Researcher: The target is the DUF6471 domain-containing protein from Ralstonia pickettii.

Target sequence: MGVPESVRGAESKIQRGSFRFSFFIQILKALDSEYPAQWEPYLETDDSWETAAARILRHELDASDMDIHTFAMRLSEMEISIEAETLESIVSLGEFPFSLVLQLSSFAPVSQLCRFVDQKDIEETAGIR

Starting minibinder: PSLVEIVAEIIKRAREMGIHKINFIVMMALKLIKEYLEKKGLKIENLSEEEIEKLIEYVLKKIKKKKPHYKKYLKEFRFN

This is the structural model for those sequences.
Amino acid sequence: MGVPESVRGAESKIQRGSFRFSFFIQILKALDSEYPAQWEPYLETDDSWETAAARILRHELDASDMDIHTFAMRLSEMEISIEAETLESIVSLGEFPFSLVLQLSSFAPVSQLCRFVDQKDIEETAGIR
Amino acid sequence: PSLVEIVAEIIKRAREMGIHKINFIVMMALKLIKEYLEKKGLKIENLSEEEIEKLIEYVLKKIKKKKPHYKKYLKEFRFN
């Protein structure tokens, strides 16, 4: 007996077991890790971890001269469908998964990210086969 | 200790075992911790130091054994 397709639901659009970028940067801070130098100013404030995550991702987009619409378009070229307005919202709130940062890094270099993540994992998360 | 601190300790120990992929360790640790706590009806804030040590060792043992299945979990990791 098979499960009807309609039970696929919202869970398939939110990757189960994914962790937020805000959690990742908390881990790096707890490890006394050598996080990328360009992230340091955003981690030295009293802002929430979500605010820091949002500012870091915006910084990386700006470093590549990329706005949210272009980001969404590049994601769609990788078979990752998301409306630009939805992407804008989750980026601005700092509520995006770490996988989004890896996907960005596959076409817009994030300096020093490879110190924490193997290049092959970046490529696999981005769907490059 | 907080969830962040527990995962950080798992990463430190996993690195000593030769497992350096932080994204893999975090994904596996969060999944395994959640499953462990749910199965036993426990809350992380209620664990003694001894129980936390058992949890960490459980997670590390499972991470070591699940390394060949890492590619499967990368599909769950993709934002989509």

Modeller: All structures and outcomes here are computed predictions, and none is measured.

Researcher: What does A8R do in the binder's first helix?

Modeller: The design ranks far lower. Ala8 rests against the target's Leu31. Arginine keeps that contact and hydrogen-bonds to the backbone of target Ala30, but its bulk may suit this spot poorly.

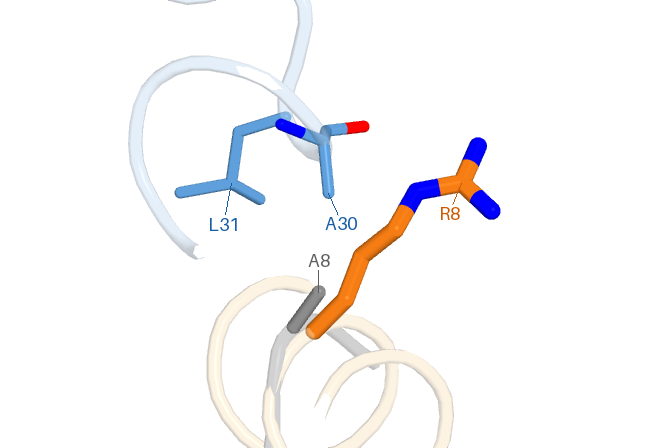
A8R beside Ala30 and Leu31, with the old side chain gray, the new one orange and target residues blue. Throughout, dashed lines are the polar contacts of just the one model drawn; the text goes by what most predictions agree on, which may be fewer bonds.

Researcher: And A8Y?

Modeller: Predicted affinity is again much lower. No reliable binding arrangement emerges, which with the arginine result suggests there is little room beside target Leu31.

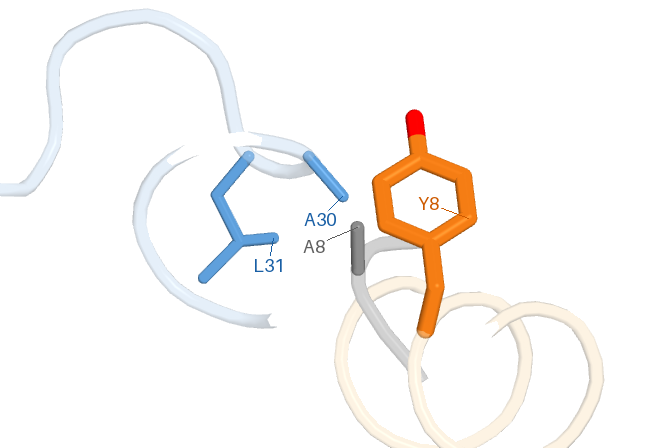
A8Y near target Ala30 and Leu31.

Researcher: What about V4N, in the same helix?

Modeller: It ranks far lower. Val4 nestles against target Phe23, Gln26 and Ile27, whereas with asparagine the binder's placement is uncertain. A polar amide is probably a poor match for this largely greasy patch.

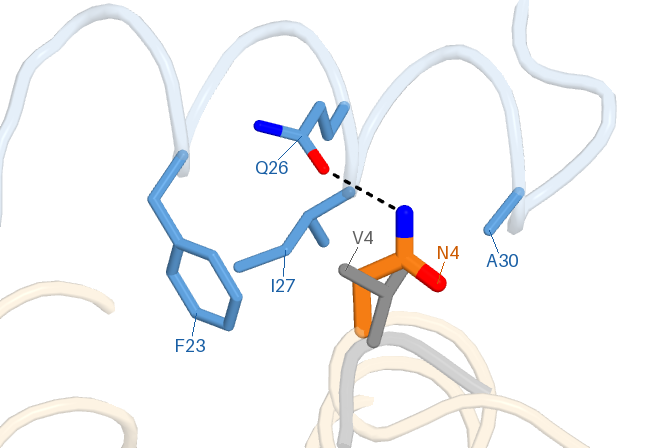
V4N with target Phe23, Gln26, Ile27 and Ala30.

Researcher: How does K12Q/I22L/L74F/E76A fare?

Modeller: Predicted affinity is far lower, and the binder shifts. Gln12 still meets target Leu31, but Leu22 keeps only Phe24 of isoleucine's partners, losing target Phe116. Phe74 gives up leucine's contact with target Glu124, and position 76 stays unengaged. Binder Phe77 and Arg78 also lose contacts. No single change can be blamed.

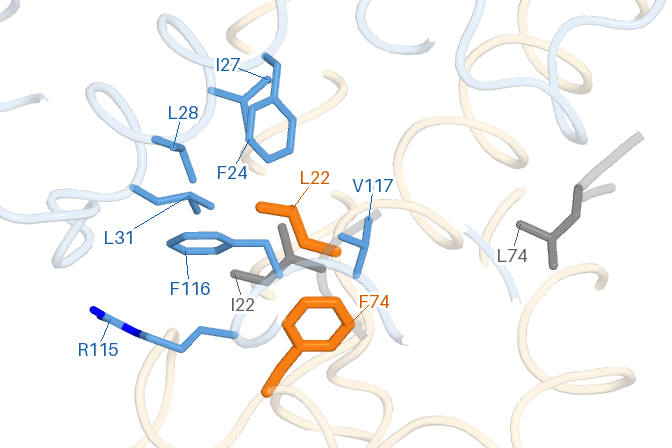
I22L and L74F, with target residues including Phe24 and Phe116.

Researcher: And L3F/V26Y/R78L/F79H?

Modeller: This ranks far below the parent sequence. Phe3 adds target Ile14, and Tyr26 trades target Phe19 for Phe24, Ile27 and Phe98. Leu78 settles against target Ser99, Leu102 and Thr125. His79 leaves phenylalanine's hydrophobic site around target Ile82, Ile90, Pro97 and Leu100 for a hydrogen bond to Thr125's backbone. The binder moves and sheds other contacts, so the cause is unresolved.

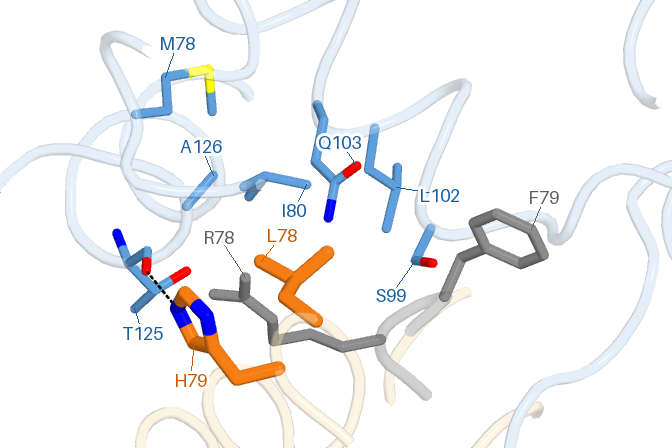
R78L and F79H, with target residues including Ser99, Leu102 and Thr125.

Researcher: What happens with K31P in the second helix?

Modeller: It ranks higher and becomes the parent sequence. Lys31 has no lasting partner, while proline touches target Ile14. Binder Asn23 also gains a backbone hydrogen bond with target Phe116, and binder Glu76 reaches target Arg16. Proline usually disrupts helices, so it may work here by adjusting how the helix sits.

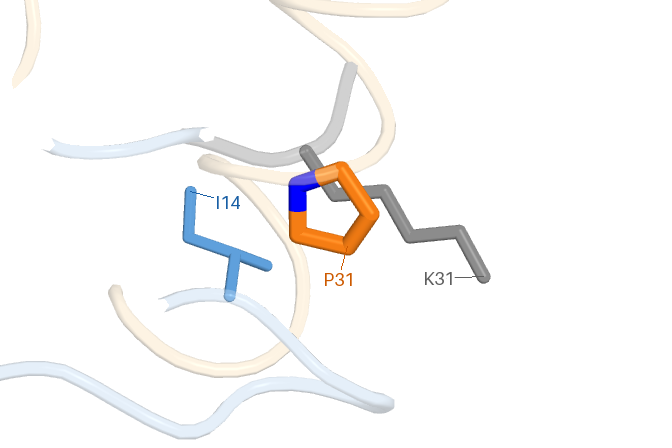
K31P beside target Ile14.

Researcher: What about K71H/E76R/R78I/F79L in the fourth helix?

Modeller: Predicted affinity is lower, with the binder displaced. His71 keeps lysine's partner, target Glu124, but Arg76 loses glutamate's salt bridge to target Arg16, plausibly through charge repulsion. Ile78 lacks arginine's hydrogen bonds to the backbone of target Met78 and Thr125. Leu79 leaves phenylalanine's hydrophobic site and only grazes the target. Any of these could contribute.

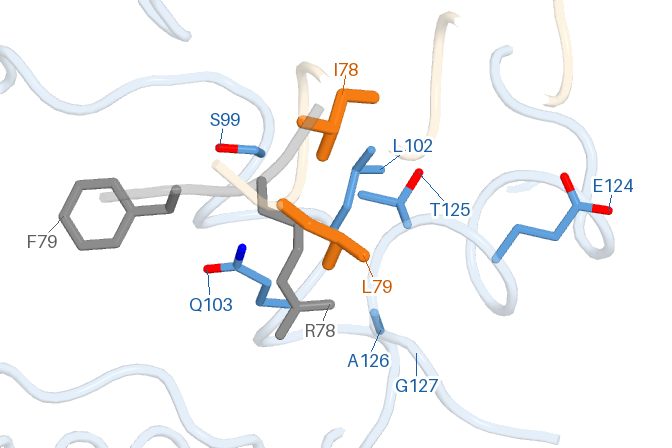
R78I and F79L, with target residues including Glu124 and Thr125.

Researcher: And K71R alone?

Modeller: The ranking is essentially unchanged, so lysine stays. Arginine loses the contact with target Glu124, and binder Glu76 no longer lies against target Arg16. Neither contact appears crucial.

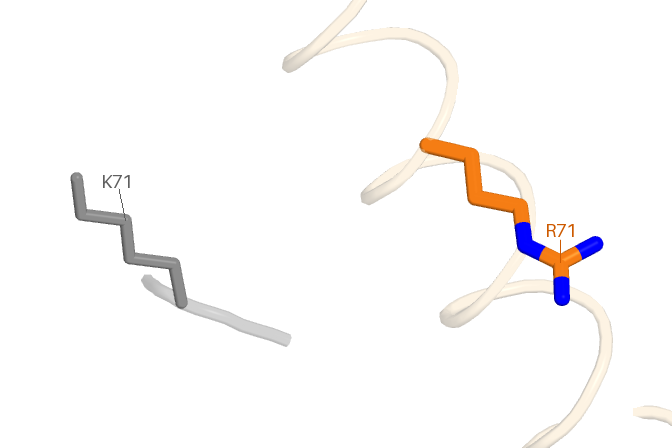
K71R, with the old binder overlaid on the new pose and no target residue near enough to draw.

Researcher: What does N23D do in the second helix?

Modeller: It ranks far lower. Asn23 sits against target Phe98 and Val117, its backbone bonded to that of Phe116. With aspartate, no dependable pose is found. The side chains are similar in size, so the likely cost is placing a charge among hydrophobic residues.

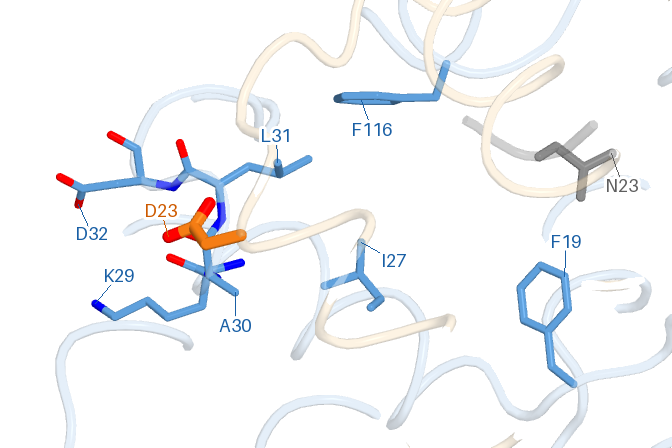
N23D overlaid on the earlier design's pose, with target residues including Phe19 and Phe116.

Researcher: How about S2R/V26S/K34P/E38D?

Modeller: Predicted affinity is much lower. Val26 touches target Phe19 and Phe23, while the smaller, polar serine retains only Phe19. The other positions have no consistent target contact before or after. Lost packing may matter, but so may another proline in the second helix.

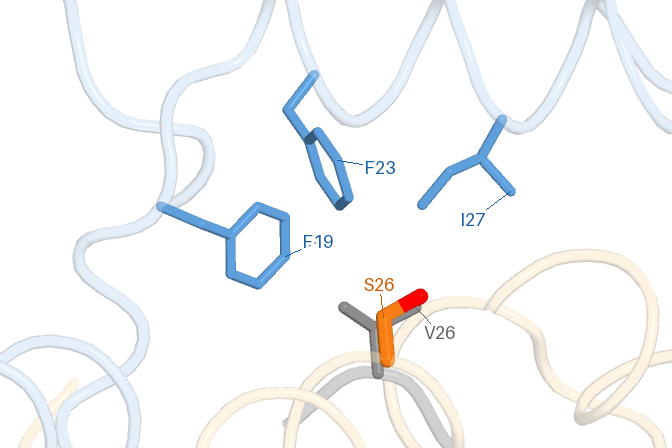
V26S with target Phe19, Phe23 and Ile27.

Researcher: And V26I?

Modeller: It ranks about level with the parent sequence, which stands. Isoleucine keeps valine's aromatic partners and adds target Ile27. Meanwhile binder Lys75 approaches the like-charged target Arg129, and binder Glu76 slips off target Arg16. The extra carbon seems tolerated without a net benefit.

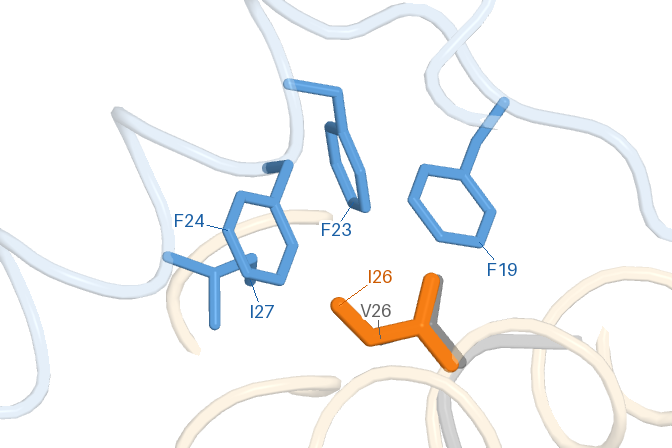
V26I with target Phe19, Phe23, Phe24 and Ile27.

Researcher: What about V4L?

Modeller: The design ranks far lower. Leucine keeps target Phe23, Gln26 and Ile27 and adds Ala30, so its contacts don't explain the drop. Together with the asparagine result, this suggests the site favors valine's compact, branched shape.

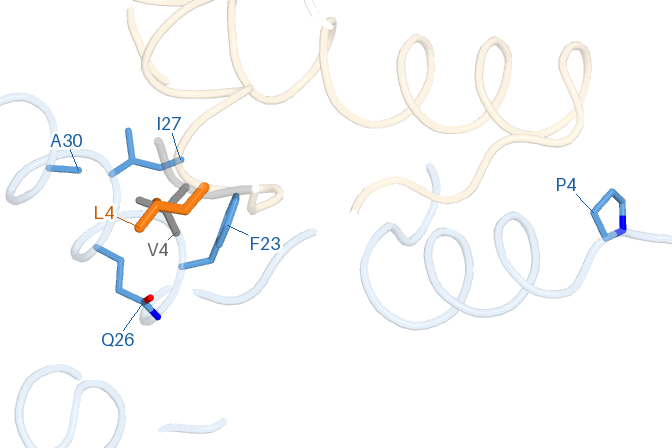
V4L with target residues including Phe23, Gln26, Ile27 and Ala30.

Researcher: And K34I in the second helix?

Modeller: Predicted affinity is about the same, and the change is not kept. Lysine has no stable partner and isoleucine merely brushes target Ile14, so this position seems peripheral.

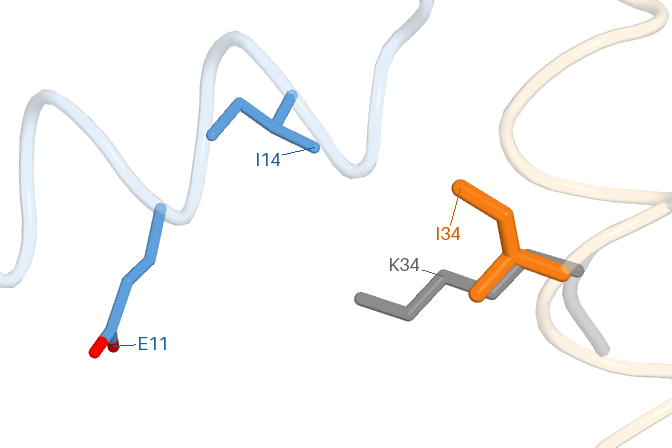
K34I near target Glu11 and Ile14.

Researcher: What comes of R15K/N23L/I44L/R78L?

Modeller: It ranks higher, and all four changes enter the parent sequence. Lys15 forms a salt bridge with target Glu34 that arginine lacks. Leu23 preserves asparagine's contacts and adds target Leu102, fitting the hydrophobic surroundings. Loop residue 44 stays out of the interface. Leu78 exchanges arginine's hydrogen bonds for packing against target Leu102, Gln103, Thr125 and Ala126, plus a backbone hydrogen bond to Gln103.

Binder Ile22 and Val26 gain contacts too, while binder Lys21 loses some. The credit belongs to the set, especially as R78L also appears in an earlier design that ranks far lower.

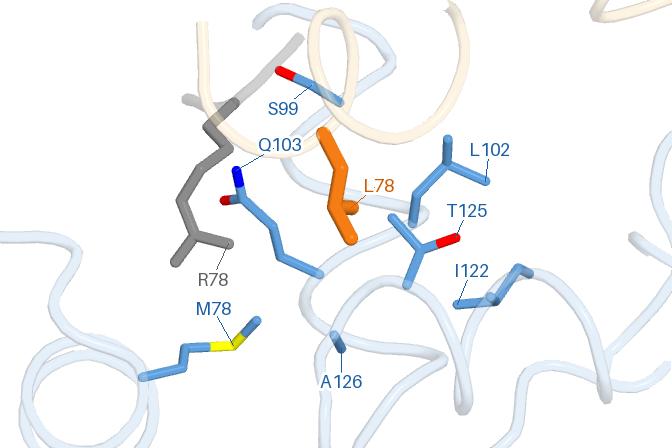
R78L with target residues including Leu102, Gln103, Thr125 and Ala126.

Researcher: What about L55M in the third helix?

Modeller: The ranking hardly moves, and leucine stays. Neither side chain engages the target, and both are similarly hydrophobic.

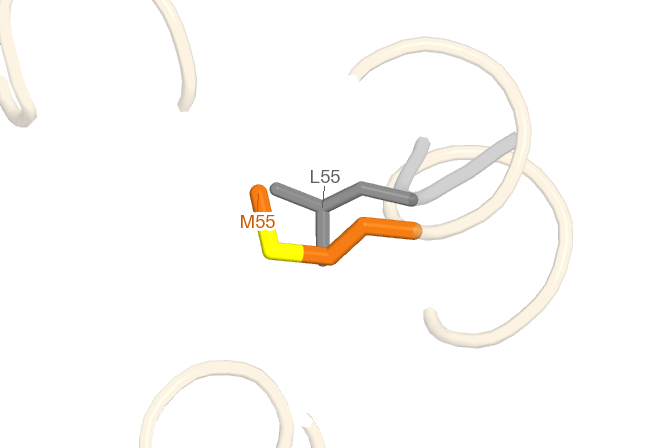
L55M, with no target residue near enough to draw.

Researcher: And L3M/L30I/L74E/F77W?

Modeller: It ranks lower. Met3 and Ile30 keep their predecessors' partners, but Glu74 loses target Asp121 and Thr125, perhaps repelled by the aspartate. Trp77 loses phenylalanine's seat among target Gly17, Phe19, Phe98, Ser99 and Leu102, possibly through its bulk. The binder shifts and its Lys15 salt bridge breaks. The individual effects can't be separated.

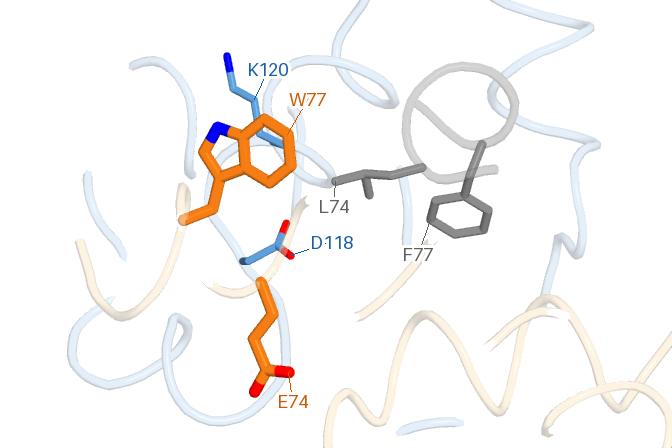
F77W and L74E near target Asp118 and Lys120, with the old binder overlaid on the new pose.

Researcher: Which design ranks highest overall?

Modeller: The one carrying R15K/N23L/K31P/I44L/R78L. It ranks higher than the start, and its interface is predicted with confidence.

Final sequence: PSLVEIVAEIIKRAKEMGIHKILFIVMMALPLIKEYLEKKGLKLENLSEEEIEKLIEYVLKKIKKKKPHYKKYLKEFLFN

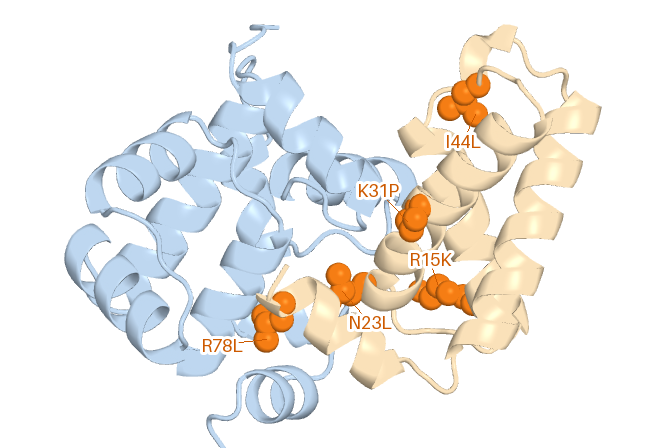
The final complex, with the target pale blue, the binder pale orange and side chains differing from the start as orange spheres.

Researcher: What does this target want from a binder?

Modeller: The predictions favor closely fitted hydrophobic side chains. In the first helix, that means Val4 against target Phe23 and Ile27, and little Ala8 against target Leu31. In the second, binder Ile22, Val26 and Leu30 cover target Phe19, Phe23 and Phe24, with isoleucine also tolerated at 26. Position 23 favors an uncharged residue beside target Phe98 and Val117, and proline is preferred to lysine at 31.

In the fourth helix, binder Leu74, Phe77, Leu78 and Phe79 cover the surface around target Leu102, Thr125 and Ala126, though none is tested alone. Binder lysines 15, 21 and 71 pair with target Glu34, Asp118 and Asp121/Glu124, but the contact from 71 seems dispensable.

The predictions argue against bulk at binder position 8, asparagine or leucine at 4, and aspartate at 23. Designs replacing Phe77 or Phe79 also rank lower, always alongside other changes. Added contacts alone are no guide to higher predicted affinity.